# Mutating a minibinder against Protein S100

The target is Protein S100: MPFNAKTLTFSLRIMSSELEKAMITIVQVFHKYSRHKCKLKKADLKDLINNEMSQFIMKIQDKDTLDLLFSDLDQNGDREIDFHEFIPLIAMVTSACHDLFILEHSH

The starting minibinder is: SARRRILAILLVLAKKAEEKGDEKTMRIIERMIRRATRSGESPATLLRKFISIAEREGDSQVSRRLIAFLKPELARQ

A model of the two together, with the target as the first chain:
């Protein structure tokens, strides 16, 4: 099989599991909002959450809630969120949704 | 972090309350979010107060689920 970047990307999409596709999507969404800097400013984080997670969590409208979330994620204090700092948010929201699903089906 | 987990729980259940039209529980959760963002209280102290508020003021399925989420998180503290 001739190897080039376009062919590799197409082959990965075809062979990827549903879980691998979800993981790729998480990376793609982060880069959509962080752009060329690969880091999220506070406004970028707000936009990502409100546009991409609004079916799972209440939209963040007030400054204090955004400030708390942003400061909790920003571990190195540089006022920007890198991908490693972003992933714990995905984990926490997904876990909360899973636990809610379990509670709804335990009655 | 514990504060991040608490906020995630509150935001998820606020969305659930919105879906069910449960305005009372939405207001309760909004108060909890404001306290979590403005208070320097420890996660354990916040959780104990939030459980007390939900037990005292909550009267819906969503509020009972909120308590069910917060109690295990308190136990982790």
């Amino acid at each position: 099989m001739p190897f080039n970047a376009k062919t590799l990307t197409f082959s990965l999409r075809i062979m990827s599991s549903e879980l691998e596709k979800a993981m790729i999507t998480i990376v793609q969404v982060f880069h959509k909002y962080s752009r060329h800097k690969c880091k999220l400013k506070k406004a970028d984080l707000k936009d990502l959450i409100n546009n991409e997670m609004s079916q799972f969590i209440m939209k963040i409208q007030d400054k204090d809630t955004l400030d708390l979330l942003f400061s909790d994620l920003d571990q190195n204090g540089d006022r920007e969120i890198d991908f490693h700092e972003f992933i714990p948010l995905i984990a926490m929201v997904t876990s909360a949704c899973h636990d809610l699903f379990i509670l709804e089906h335990s009655h | 972090s514990a504060r991040r987990r608490i906020l995630a729980i509150l935001l998820v259940l606020a969305k659930k309350a919105e879906e069910k039209g449960d305005e009372k529980t939405m207001r309760i959760i909004e108060r909890m979010i404001r306290r979590a963002t403005r208070s320097g209280e420890s996660p354990a102290t916040l959780l104990r107060k939030f459980i007390s508020i939900a037990e005292r003021e909550g009267d819906s399925q969503v509020s009972r689920r909120l308590i069910a989420f917060l109690k295990p998180e308190l136990a982790r503290q």

Every structure and outcome here reflects how a prediction model sees the interface, and none is a laboratory measurement.

1. What happens when the binder takes V to S at position 12 and K to M at position 15? The pair is expected to reduce affinity sharply. In the starting design, V12 rests on the target's A96, while K15 hydrogen bonds to the backbone of target S54 and lies along Q55, F56 and I57. The mutant cannot be placed reliably, so its contacts offer no explanation. The starting design remains the template, the best so far and the base for the next trial.

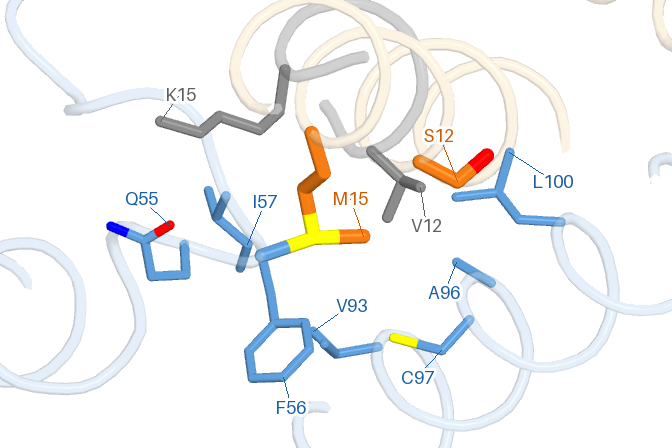
V to S at position 12 and K to M at position 15, with old side chains gray, new ones orange and target residues, including F56 and A96, blue. Only one of the repeated predictions is pictured each time, with dashes for its possible hydrogen bonds; the text goes by what most predictions agree on, which may be fewer bonds.

2. What does R to G at position 4 do? It is expected to enhance affinity greatly. R4, in the binder's first helix, forms a salt bridge with target D72 and touches L73 and M92, whereas glycine only grazes D72 and M92. The binder's R3 and L7 now reach target L68, so removing the bulky arginine may let the helix settle better. The mutation joins the template.

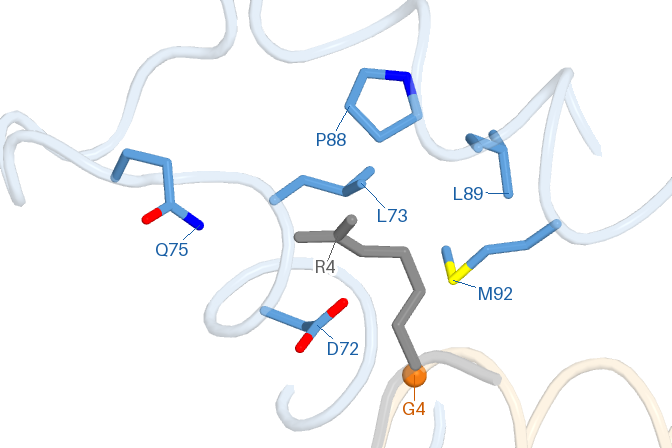
R to G at position 4, near target D72, L73 and M92.

3. How about F to M at position 69? A large enhancement of affinity is expected, and the template takes this mutation too. From the binder's fourth helix, both side chains touch target A96, D99, L100 and L103. New contacts appear elsewhere: binder A8, V12 and R65 meet target V93, C97 and L100, respectively. Flexible methionine may allow a closer fit than the rigid ring.

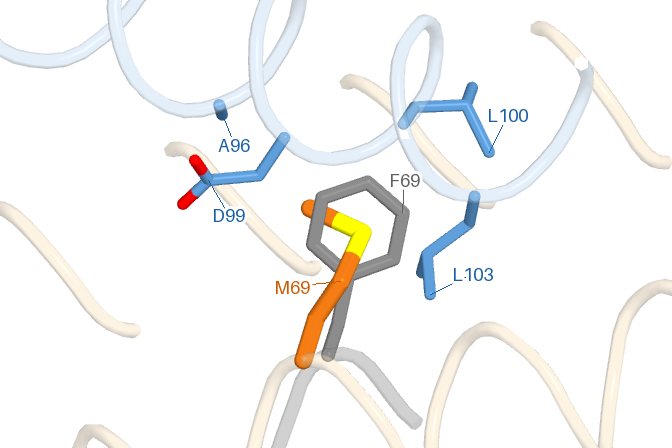
F to M at position 69, against target A96, D99, L100 and L103.

4. What follows from L to V at position 11? This is expected to reduce affinity, so L11 stays. Valine keeps the backbone hydrogen bond to target M58 and the contact with I57, but no longer reaches I60. Binder L7 also loses target T65. Leucine's extra length seems to suit this hydrophobic loop.

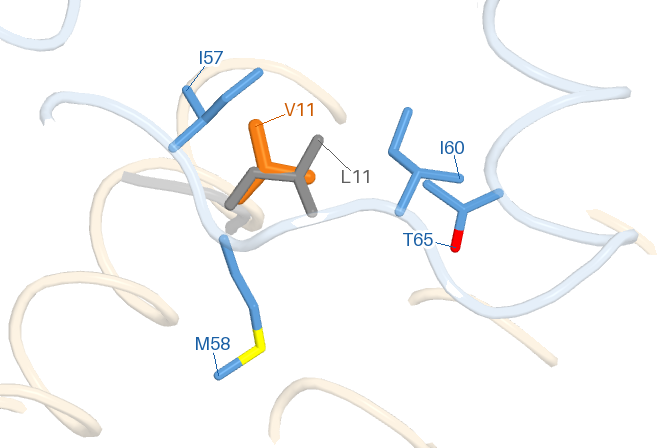
L to V at position 11, beside target I57, M58 and I60.

5. How do A to K at position 8 and K to G at position 15 fare? Together they are expected to reduce affinity substantially, and neither is kept. K8 trades contact with target V93 for L69, L89 and a salt bridge to D72. Glycine gives up K15's hydrogen bond and most of its hold on the target loop, and binder K16 loses its bridge to target E104. Either a charge among hydrophobic residues or the loosened loop could be responsible.

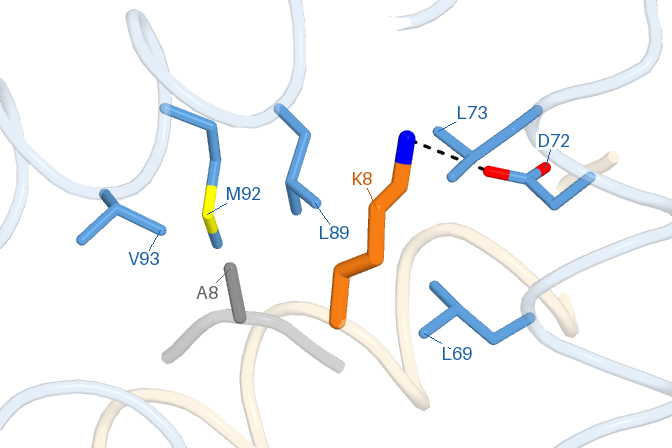
A to K at position 8, among target L69, D72, L89 and M92.

6. What about K to V at position 16 with I to Q at position 33? The expected result is reduced affinity, so the template stands. V16 cannot form lysine's salt bridge to target E104 and hardly reaches L100. In the binder's second helix, Q33 only brushes target T65, where isoleucine sits snugly. The lost charge pair is a plausible cause, though this trial does not separate the mutations.

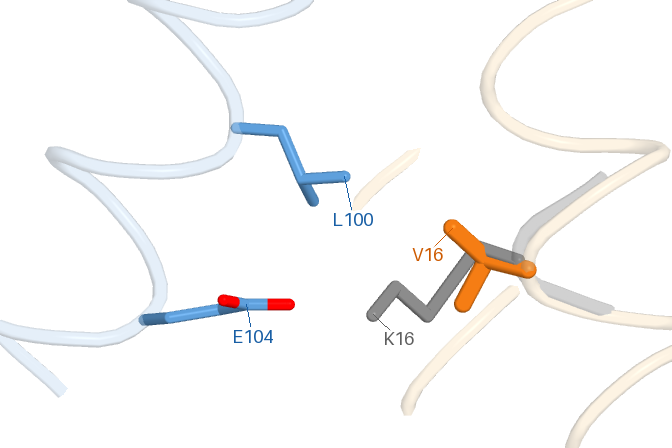
K to V at position 16, with target L100 and E104.

7. Where do K to I at position 15 and R to Q at position 65 lead? They are expected to reduce affinity and are dropped. I15 still lies along target Q55, F56 and I57, but its side chain cannot hydrogen bond to S54. Binder Q65 keeps target L100 while losing L103 and the salt bridge to E104. Both mutations remove a positive charge and a polar link, so either may contribute.

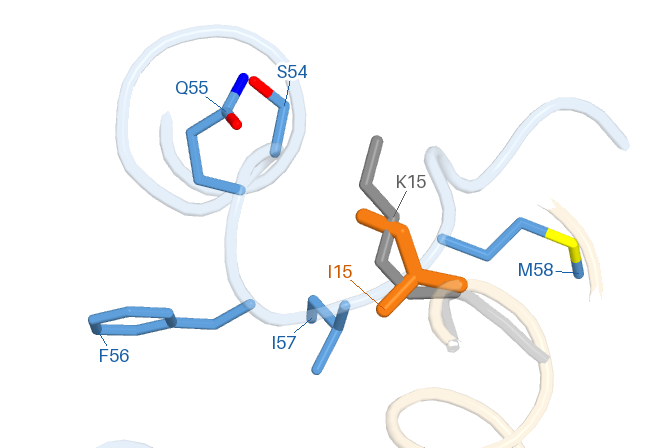
K to I at position 15, along the target loop from S54 to M58.

8. What is the effect of I to M at position 33? Predicted affinity is about the same, and the template keeps I33. Methionine finds no lasting partner where isoleucine touches target T65, which suggests that this contact matters little.

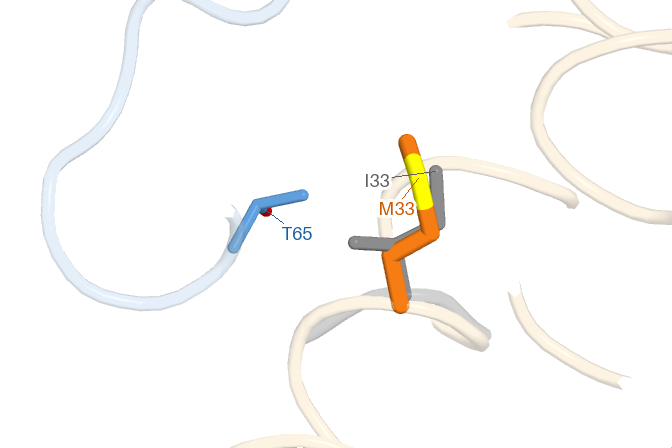
I to M at position 33, near target T65.

9. What if K to I at position 16 accompanies R to M at position 65? This combination is expected to reduce affinity severely and is set aside. Binder I16 still touches target L100, and M65 lies against target D99, L100 and L103, but both salt bridges to E104 disappear. Hydrophobic contact apparently does not replace the charge pairing here.

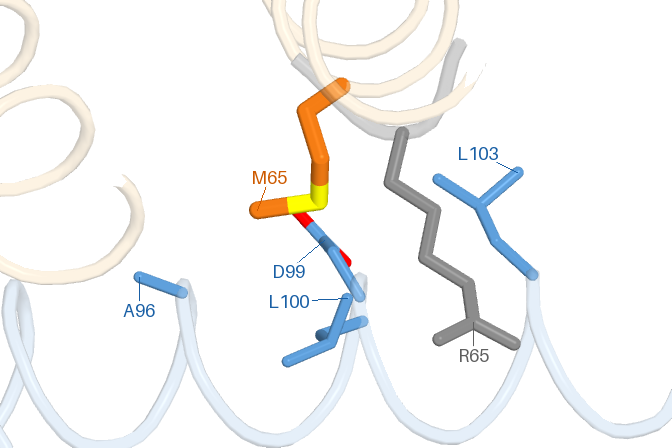
R to M at position 65, with the old binder overlaid on the new pose, near target D99, L100 and L103.

10. How does A to H at position 14 turn out? Affinity is expected to hold roughly steady, so A14 stays. Both side chains touch target M58, which gains contact with binder L11 and loses it with E18. The larger ring seems merely to reshuffle the packing.

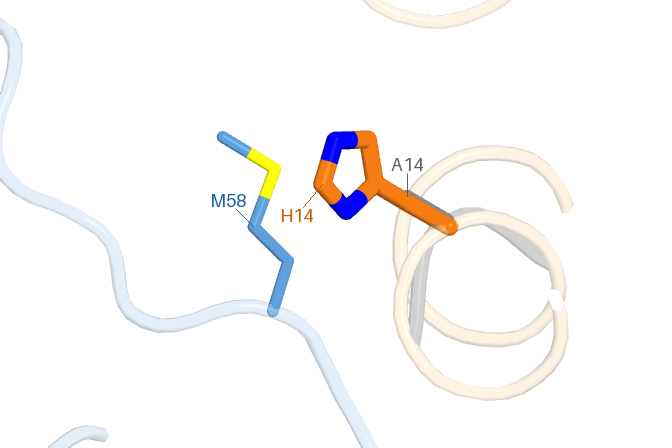
A to H at position 14, beside target M58.

11. What comes of E to S at position 19 plus T to G at position 37? Little change in affinity is expected, and neither is carried forward. Serine loses E19's faint contact with target Q55, while glycine only skims target D64 and L68, where threonine rests. Neither original side chain appears essential.

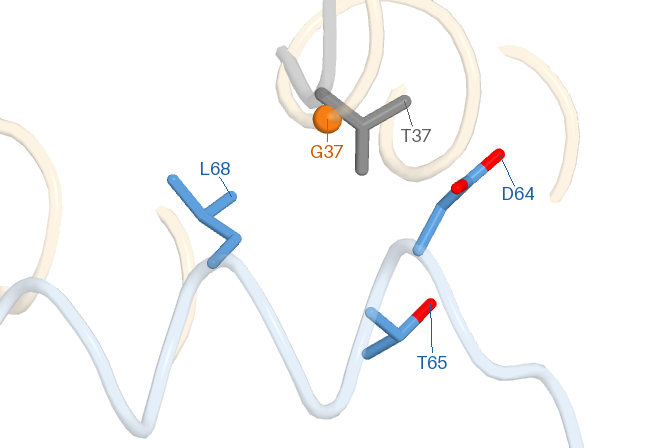
T to G at position 37 in the double mutant, near target D64, T65 and L68.

12. And T to G at position 37 alone? Expected affinity is again essentially unchanged, leaving the template as it is. G37 retains just a glancing contact with target L68, supporting the idea that threonine's packing on D64 and L68 adds little.

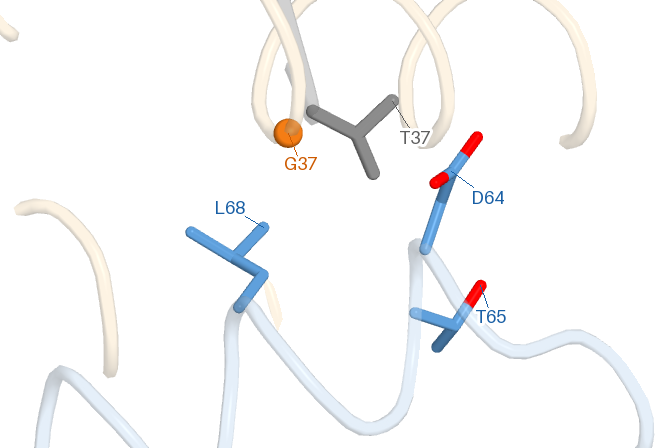
T to G at position 37, facing target D64, T65 and L68.

13. What does E to L at position 18 bring? It is expected to leave affinity about level and is not adopted. Leucine touches target M58 as glutamate does. Binder M26 also reaches M58, but R3 and V12 lose target L68 and C97, so the shifts may cancel.

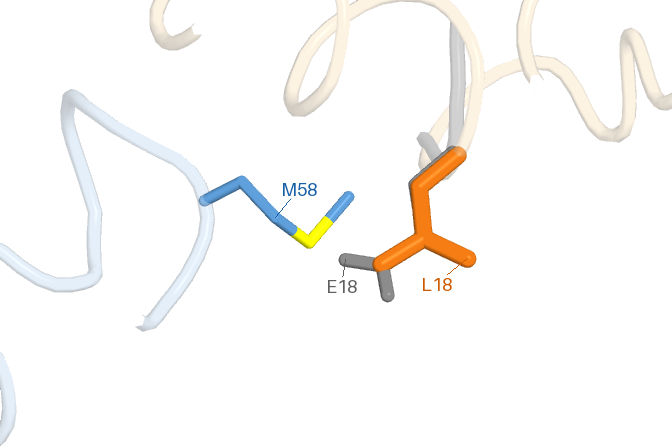
E to L at position 18, next to target M58.

14. How does K to M at position 15 behave by itself? The mutation is expected to reduce affinity, so K15 remains. Methionine keeps target F56 and I57 but loses Q55, M58 and the hydrogen bond to S54, pointing to a role for lysine's charged tip. The steeper drop in trial 1 hints that serine at position 12 also costs something, although the templates differ.

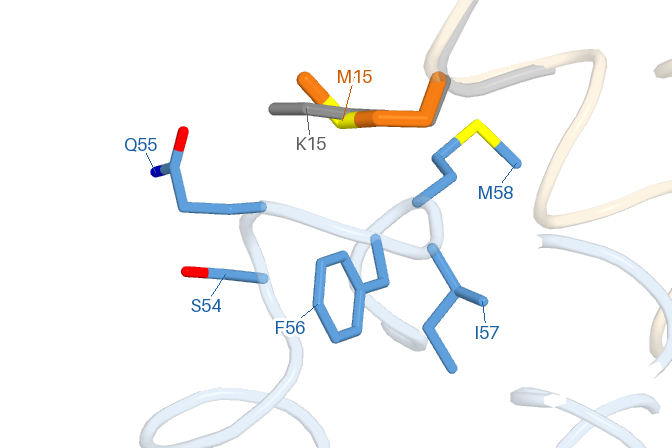
K to M at position 15, alongside target S54 to M58.

15. What results from A to I at position 8 with P to K at position 72? The pair is expected to enhance affinity, and both enter the template. I8 offers more hydrophobic surface to alanine's partners, target M92 and V93. In the fourth helix, K72 forms a salt bridge with target D99, where proline has no stable contact. Fuller packing, the new charge pair or both could explain the gain.

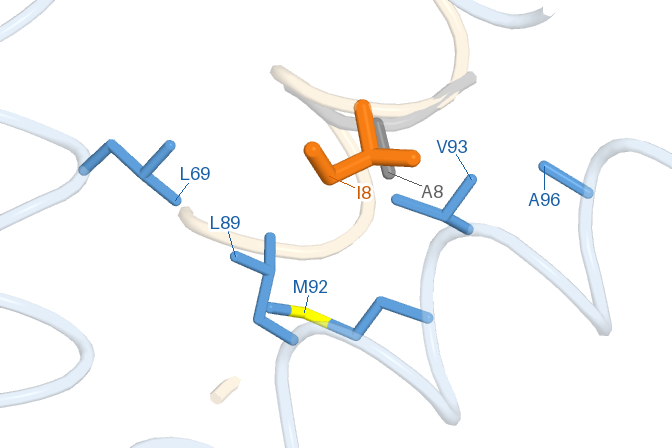
A to I at position 8, among target L69, M92 and V93.

16. What do R to N at position 5 and L to M at position 7 do together? Reduced affinity is expected, and the template takes neither. N5 still touches target M92, and M7 keeps target T65, L68 and L69. Farther away, binder L11, T37 and R65 lose packing against target I57, L68 and E104, respectively, while I8 and I9 gain target L69 and A96. The binder may shift, but the mutated residues' own contacts do not explain the drop.

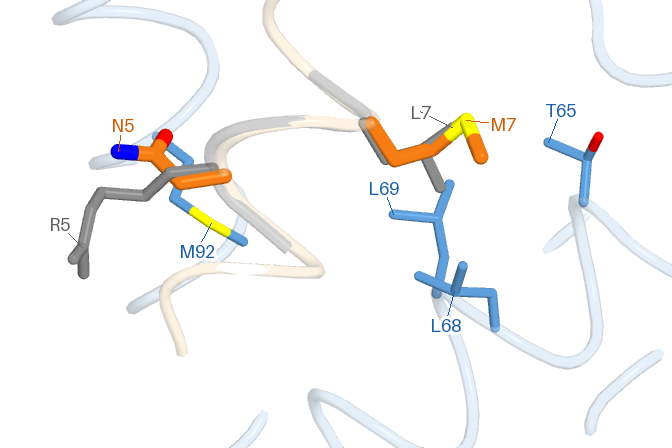
R to N at position 5 and L to M at position 7, with target T65, L68, L69 and M92.

17. How does A to V at position 14 compare? No real difference in affinity is predicted, and A14 is retained. Valine touches target M58, as alanine and histidine do, so this position seems tolerant of side chain size.

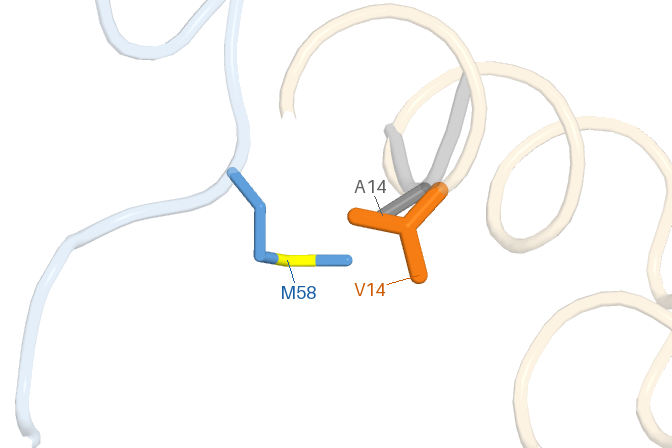
A to V at position 14, against target M58.

The best design is the template from trial 15. It carries R to G at position 4, A to I at position 8, F to M at position 69 and P to K at position 72, which together are expected to enhance affinity greatly over the start.

Its sequence is: SARGRILIILLVLAKKAEEKGDEKTMRIIERMIRRATRSGESPATLLRKFISIAEREGDSQVSRRLIAMLKKELARQ

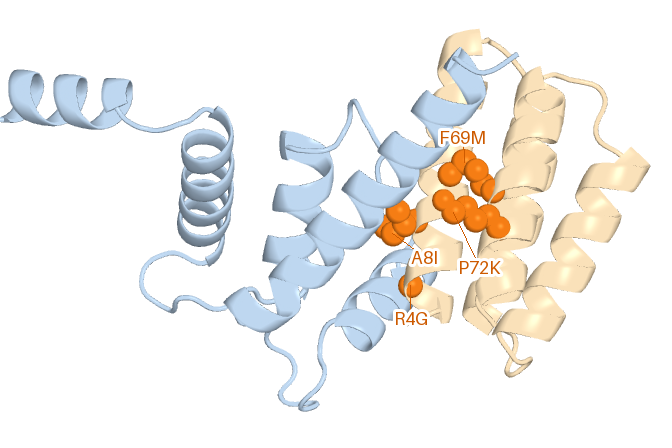
The final complex, with the target pale blue, the binder pale orange and side chains that differ from the start as orange spheres.

Against this target, the predictions favor a hydrophobic center flanked by positive charges. On the binder's first helix, L7, I8 and V12 cover the target's helices, while L11 reaches I57 and I60 in its loop. Position 15 favors lysine, which both lies along that loop and hydrogen bonds to it. Glycine is preferred to arginine at position 4, and methionine to phenylalanine at position 69. Binder K16 and R65 pair with target E104, and binder K72 with target D99, though the evidence for these comes only from paired mutations.

The predictions argue against shortening L11, replacing K15 or removing the charges that face target E104. Binder positions 14, 18, 19, 33 and 37 look more forgiving, each accepting a substitution with little change in expected affinity.